# Designing a minibinder for a DUF1330 protein

The target is a DUF1330 domain-containing protein from Gammaproteobacteria.

Target sequence: MAVIMVSTLKVKDWDLLAEYRKGAGPIVRGHGGELLGRSNAPECLHGTPADSVVLFRFPSREAVDVWLNDPEYAKLKPLRDRAADITLLVIDAPAP

Starting binder: SLENMSLEELERKAQKIALEIHFLMKDIPDALRRGKGKGNIKAALKEIKDLFEEFEEVVKEILS

Predicted starting complex, target first:
Amino acid sequence: MAVIMVSTLKVKDWDLLAEYRKGAGPIVRGHGGELLGRSNAPECLHGTPADSVVLFRFPSREAVDVWLNDPEYAKLKPLRDRAADITLLVIDAPAP
Amino acid sequence: SLENMSLEELERKAQKIALEIHFLMKDIPDALRRGKGKGNIKAALKEIKDLFEEFEEVVKEILS
């Protein structure tokens, strides 16, 4: 079953985040990630604001795990963590 | 590698990249209006530049 991955970021360094995304973007897309939406300036209507938000659809919950365990992605984790505090959430998606 | 991808796979890859560029470009006027710091806009511009380079490589492979 398809899933939606929601990423919310508290950005520590925007330059490092862009560098991380240069490497990570192709890997996410290579694992079947399809962008549903993103913003580096999300509008906070209530609650705690996020600095950046990204939503991807993945073909399965397992595809998310395969991406997260990809050795090429693992090389980017130190850069990711220097760039931002990231929360990754997964929910079921309706059929396309 | 791109050389091993079918035309259909290359076209799908180009579409995914173009969509990401689209969202980043839309975001910039909104970020400016909301008075966000210039770091997030500079980052968006760099991401667009990097994605466009990737997009060009995919298109070149389609045309080869």

All structures and binding outcomes here are predictions from a scored model of the interface, not measurements.

## 1. E20->W/R34->Y

Binder E20 forms salt bridges with target R29 and R38, and binder R34 with target E43. What happens when both become aromatic?

Predicted binding is much weaker than for the parent (the best design so far, here the starting binder). No reliable pose emerges, possibly because the charge pairs are lost.

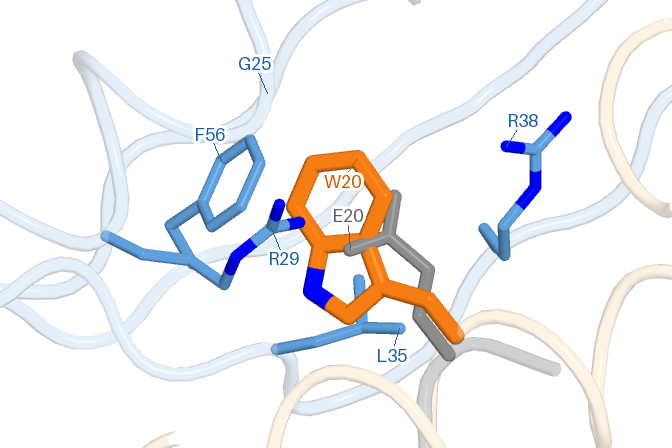
E20->W is shown near target R29, L35 and R38, with the old side chain gray, the new one orange and target residues blue. Dashes in these pictures mark polar contacts in a single prediction; the text follows the consensus of the predictions, so the two can differ.

## 2. F23->V/E47->F

Binder F23 lies along target residues L35 to R38, while binder E47 pairs with target R21 and R38. How do valine and phenylalanine fare in their places?

The variant is far inferior by the score, and its placement is uncertain. Reduced packing, lost salt bridges or both may be responsible.

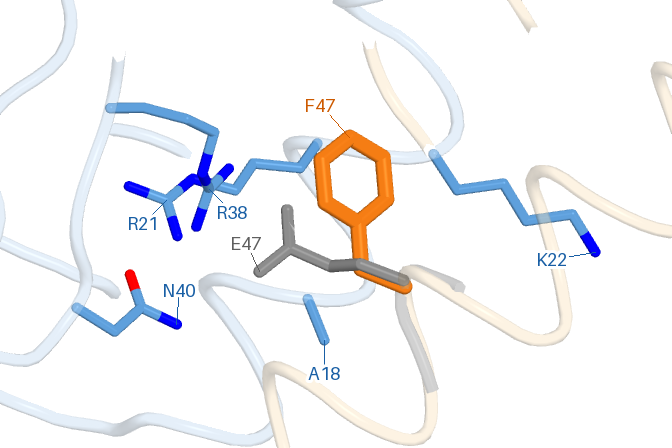
E47->F is shown with target R21, R38 and N40.

## 3. L24->F/A43->K

Binder L24 rests against target R38, and binder A43 against target W14. What do larger side chains do here?

They make predicted binding much weaker. Without a dependable pose, crowding is only a guess at the cause.

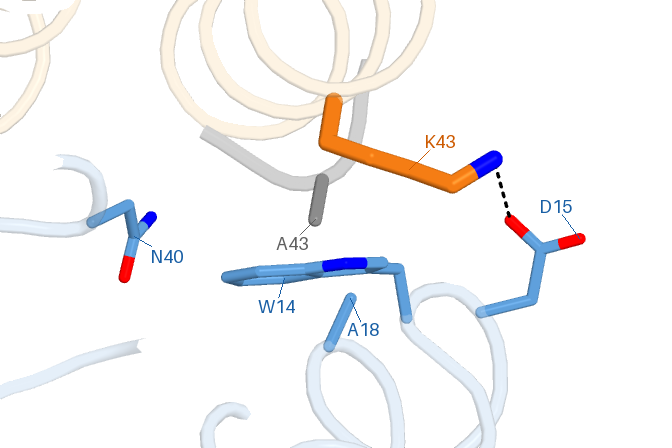
A43->K appears beside target W14, D15 and A18.

## 4. R34->I/E47->Y

What if binder R34, which contacts target A41 and E43, and binder E47, which bridges target R21 and R38, both lose their charges?

Predicted binding is far weaker. The model finds no convincing arrangement, perhaps because neither replacement can form salt bridges.

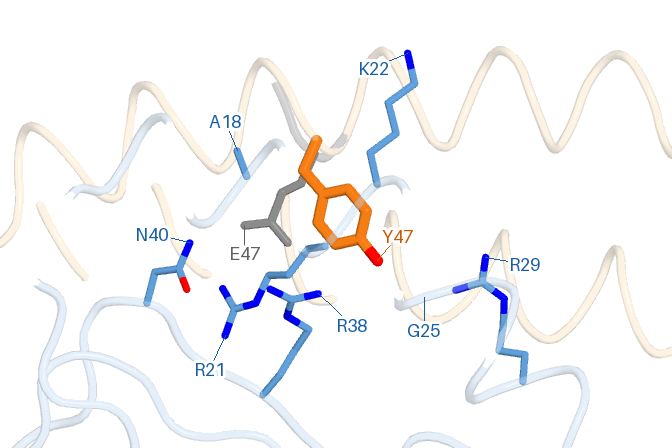
E47->Y is laid onto the parent's pose near target R21, R38 and N40.

## 5. R34->Y/K36->L

Binder R34 pairs with target E43 and hydrogen-bonds to the target A41 backbone, while K36, in the binder's loop, grazes target A41. How do tyrosine and leucine compare?

This variant is inferior by the score. Binder Y34 hydrogen-bonds to target E43, and binder L36 packs against target A41. These contacts may not repay the arginine's lost salt bridge and backbone bond.

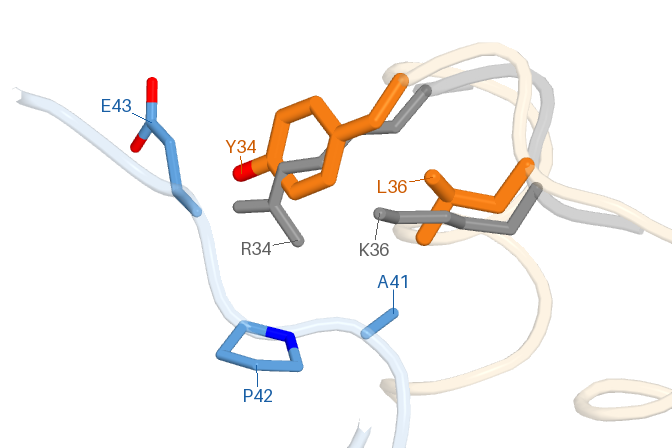
R34->Y/K36->L is shown with target A41, P42 and E43.

## 6. A44->Y/D50->M

Binder A44 lightly contacts target N40, and binder D50 forms a salt bridge with target K22. What comes of bulkier, uncharged replacements?

The result is much weaker predicted binding, with no trustworthy pose. Tyrosine may not fit the space, though the lost charge could also matter.

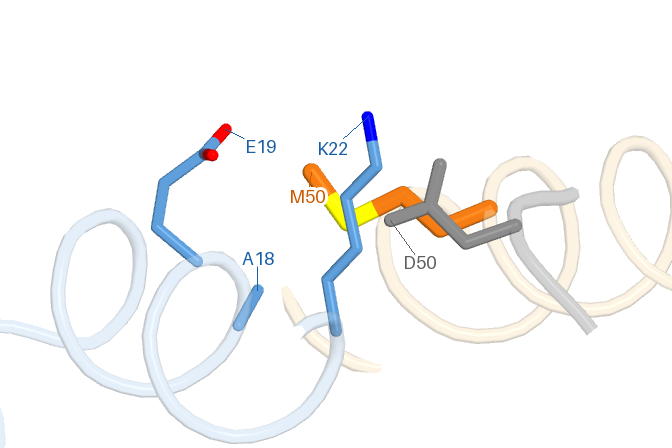
D50->M appears near target A18, E19 and K22.

## 7. G39->V/E47->W

Binder G39 just reaches target W14, and binder E47 hydrogen-bonds to target N40 besides pairing with two arginines. How does the design respond to valine and tryptophan?

By the score it is far inferior, and it cannot be placed reliably. All three aromatic replacements of E47 share this outcome, suggesting that the acid matters, although each comes with a second substitution.

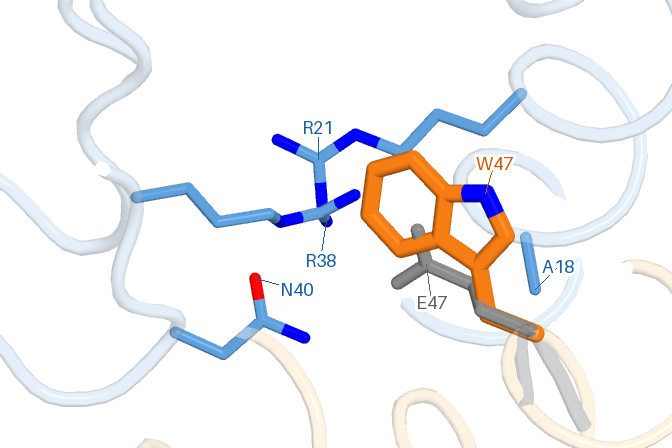
E47->W is overlaid on the parent's pose beside target R21, R38 and N40.

## 8. G39->S/A43->G

Binder G39 skims target W14, while binder A43 packs against it. What if the first gains a side chain and the second loses one?

Predicted binding is stronger, and this variant becomes the parent. Binder S39 now packs against target W14, while G43 only brushes it. Shifting the contact by a helical turn may suit the large ring, but neither substitution is tested alone.

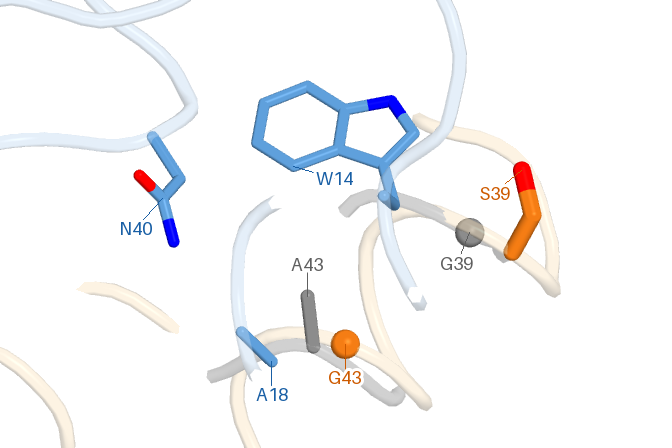
G39->S/A43->G is shown with target W14, A18 and N40.

## 9. R34->V/N40->V

Binder R34 and N40 hydrogen-bond to the target backbone at A41 and N40, respectively. What does valine do at both positions?

It leaves predicted binding far weaker. Binder V40 packs against target W14 and N40, but V34 hardly reaches target A41. Valine's side chain cannot hydrogen-bond, so losing these backbone links is a likely cause.

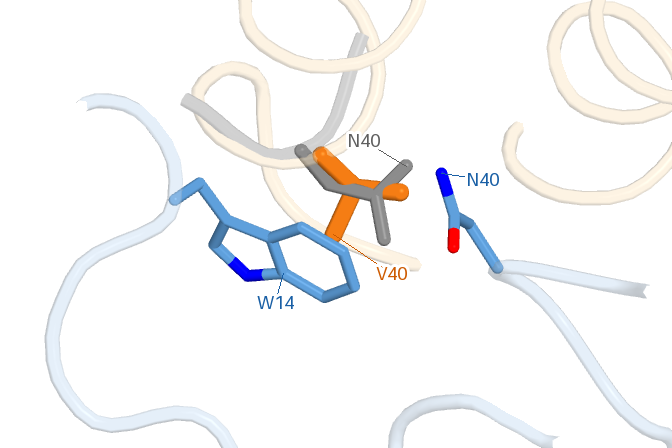
Binder N40->V appears beside target W14 and N40.

## 10. D30->R/K36->L

Binder D30 has no lasting target contact, and binder K36 rests on target A41. What changes with arginine and leucine?

Predicted binding is essentially unchanged, so the parent stays. Binder R30 hydrogen-bonds to target S39 and the A41 backbone, and the leucine keeps the loop's contact. The contacts do not explain why the added bonds bring no gain.

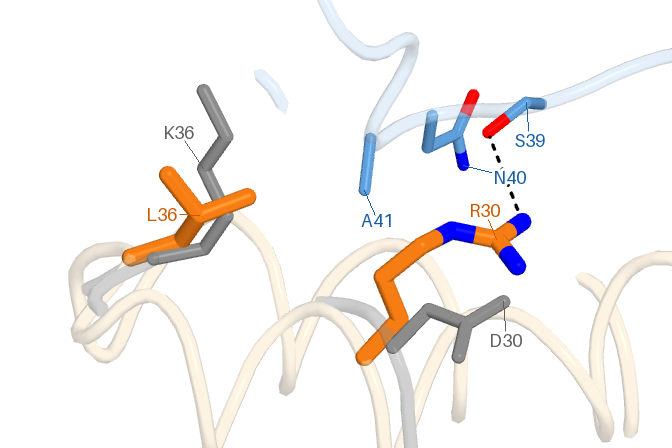
D30->R/K36->L is shown near target S39, N40 and A41.

## 11. K36->L/A44->T

Binder K36 sits against target A41, and binder A44 grazes target N40. How does the loop leucine fare alongside a threonine?

The pair is superior by the score and is carried forward. Binder T44 hydrogen-bonds to target N40, binder L36 rests on target A41, and binder R34 gains a bond to the target P42 backbone. The threonine's new bond is a plausible reason, since earlier variants with this leucine bring no gain, but its effect is not isolated.

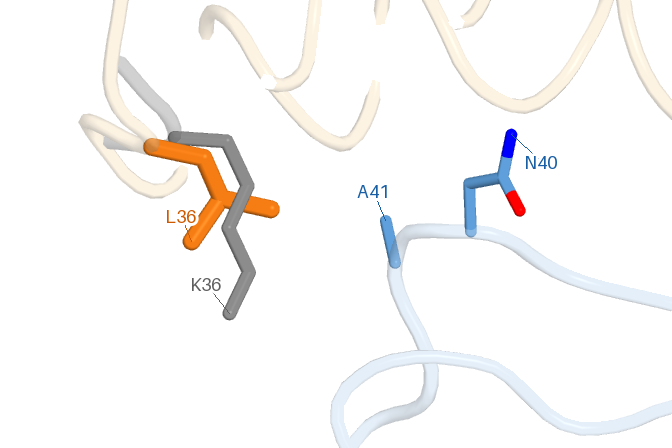
K36->L appears with target N40 and A41.

## 12. E20->F/L36->I

Binder E20 bridges target R29 and R38, and binder L36 contacts target A41. What follows from phenylalanine and isoleucine?

Predicted binding becomes much weaker. Binder I36 keeps the loop's contact, and F20 packs against target R29, L35 and F56. That packing probably cannot replace the salt bridges.

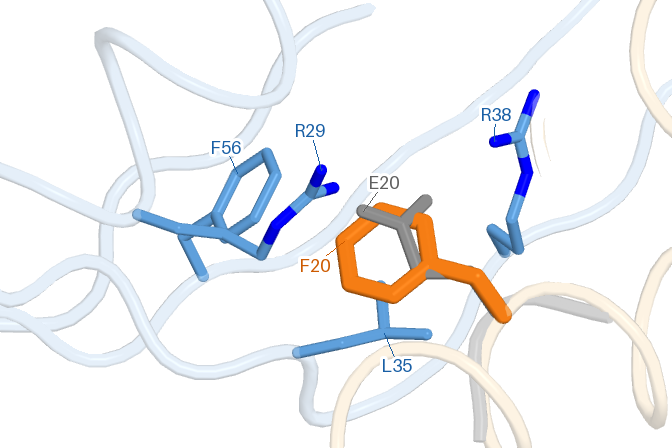
E20->F is shown among target R29, L35, R38 and F56.

## 13. A31->S/N40->D

Binder A31 brushes target A41, while binder N40 touches target W14 and bonds to the target N40 backbone. What is the effect of two modest chemical changes?

The variant is far inferior by the score. Binder S31 adds no firm contact, and D40 stays against target W14 but loses the backbone bond. A likely reason is that aspartate lacks asparagine's hydrogen-bond donor.

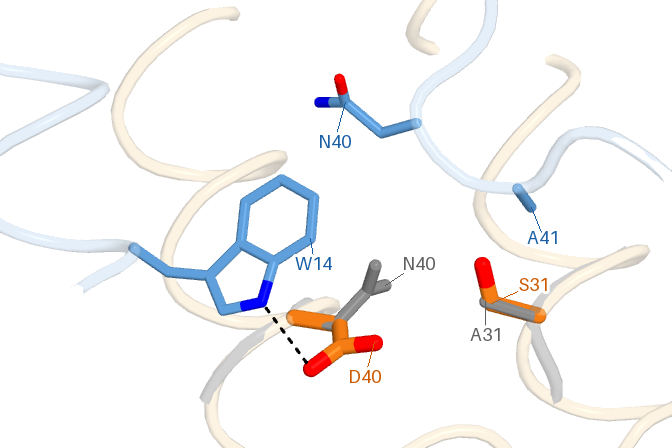
Binder A31->S/N40->D appears near target W14, N40 and A41.

## 14. K46->N/E54->V

Binder K46 leans on target A18, and binder E54 pairs with target R29. What if both become neutral?

Predicted binding is weaker. Binder N46 only skims target D15 and A18, and V54 makes no stable contact. Lost packing and the lost salt bridge could each contribute.

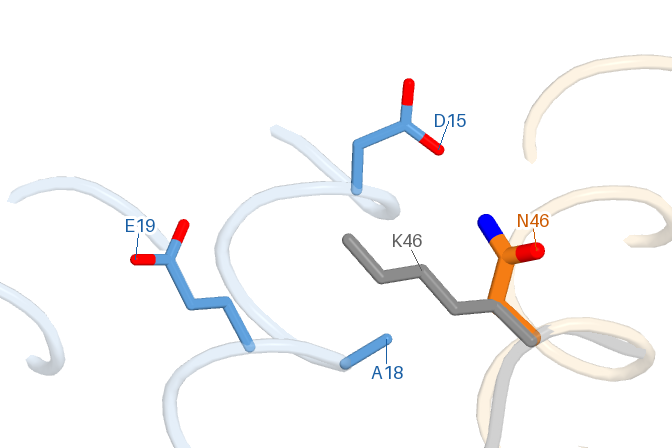
K46->N is shown beside target D15, A18 and E19.

## 15. F23->D/D27->S

Binder F23 covers target L35, G37 and R38, while binder D27 hydrogen-bonds to target S39 and the N40 backbone. How do smaller polar residues compare?

They are about level by the score, and the parent is kept. Binder S27 preserves those hydrogen bonds, while D23 still touches target L35 and R38 and bonds to the latter's backbone. This may offset the missing ring.

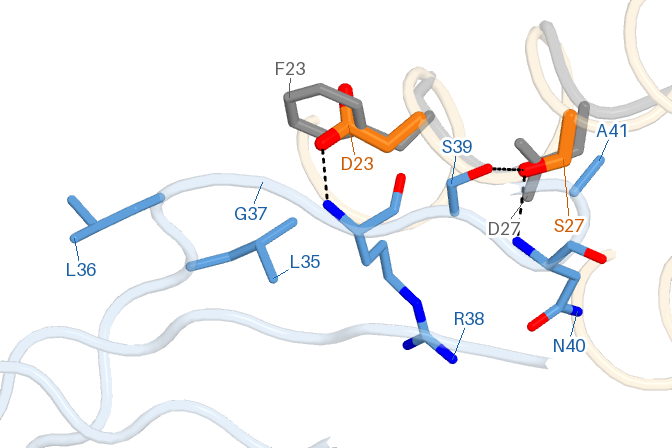
F23->D/D27->S is shown along target residues L35 to A41.

## 16. N40->D/K46->Q

Binder N40 bonds to the target N40 backbone, and binder K46 contacts target A18. What results from aspartate and glutamine?

Predicted binding is far weaker. Binder Q46 retains the contact with target A18, but D40 again loses the backbone bond. Every variant replacing this asparagine shares that loss, making it the likelier cause.

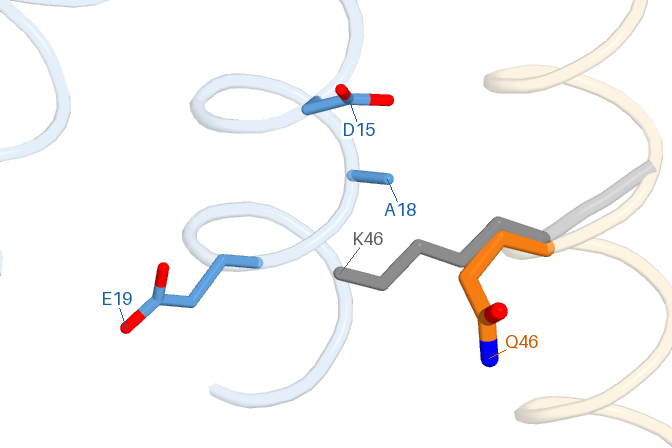
K46->Q appears near target D15, A18 and E19.

## 17. K13->L/D50->N

Binder K13 makes no persistent target contact, and binder D50 lies against target K22. What happens when both charges are removed?

Predicted binding is stronger, making this the new parent. Binder L13 packs against target R29, and N50 stays against target K22. Leucine may help by replacing a positive charge near the arginine with nonpolar packing, though either substitution could account for the gain.

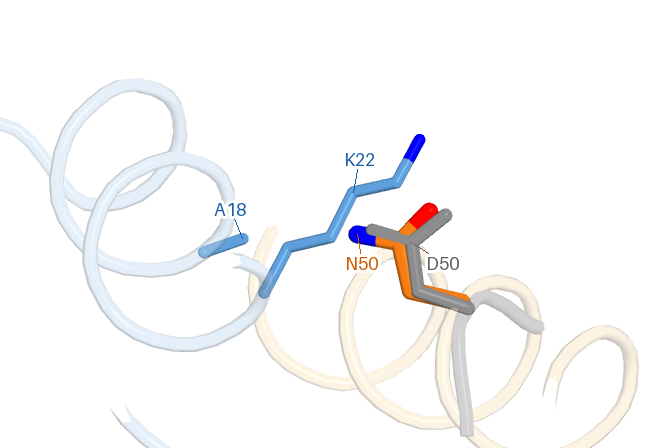
D50->N is shown with target A18 and K22.

## 18. E20->D/D30->R

Binder E20 pairs with target R29 and R38, while binder D30 grazes target A41. What do a shorter acid and an arginine bring?

Predicted binding holds about steady, and the parent remains. Binder D20 keeps only the salt bridge to target R38, while binder R30 hydrogen-bonds to target S39 and rests on A41. The changes may cancel, or both may be minor.

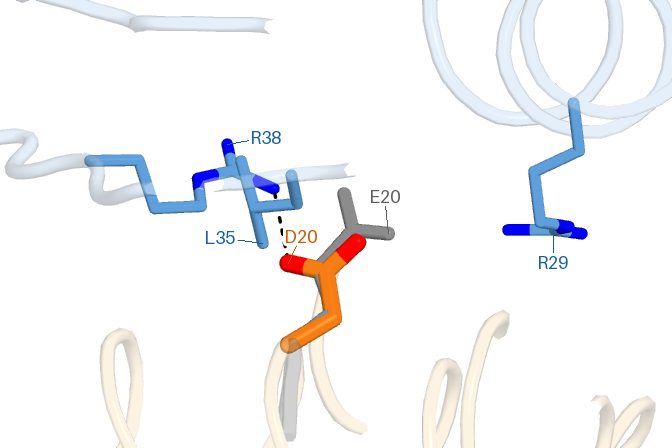
E20->D appears beside target R29, L35 and R38.

## Which design ranks highest?

Variant 17 does, with far stronger predicted binding than the start and a confidently modeled interface. It carries K13->L/K36->L/G39->S/A43->G/A44->T/D50->N.

Final binder: SLENMSLEELERLAQKIALEIHFLMKDIPDALRRGLGKSNIKGTLKEIKNLFEEFEEVVKEILS

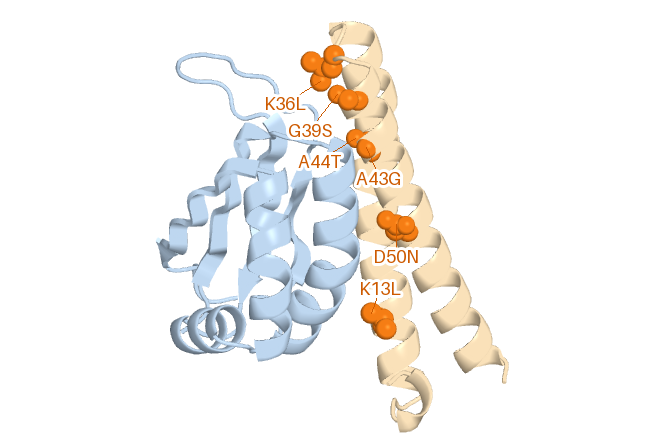
The final complex shows the target in pale blue and the binder in pale orange, with side chains that differ from the start as orange spheres.

## What does this target want from a binder?

Because the substitutions come in pairs, preferences at single positions are inferences. The predictions favor acids at binder positions 20, 47 and 54, facing the target's R21, R29 and R38. They also favor hydrogen bonds to target residues S39 to P42, supplied by binder D27, R34, N40 and T44.

Around these polar contacts, the favored binder has small residues at 39 and 43 beside target W14, and leucines at 13, 24 and 36 against target R29, R38 and A41, respectively. Binder positions 23 and 27 tolerate smaller polar residues together, and position 50 needs no charge.

The predictions argue against aromatic replacements for binder E20 or E47, uncharged replacements for R34, valine or aspartate at 40, and large side chains at 43 or 44.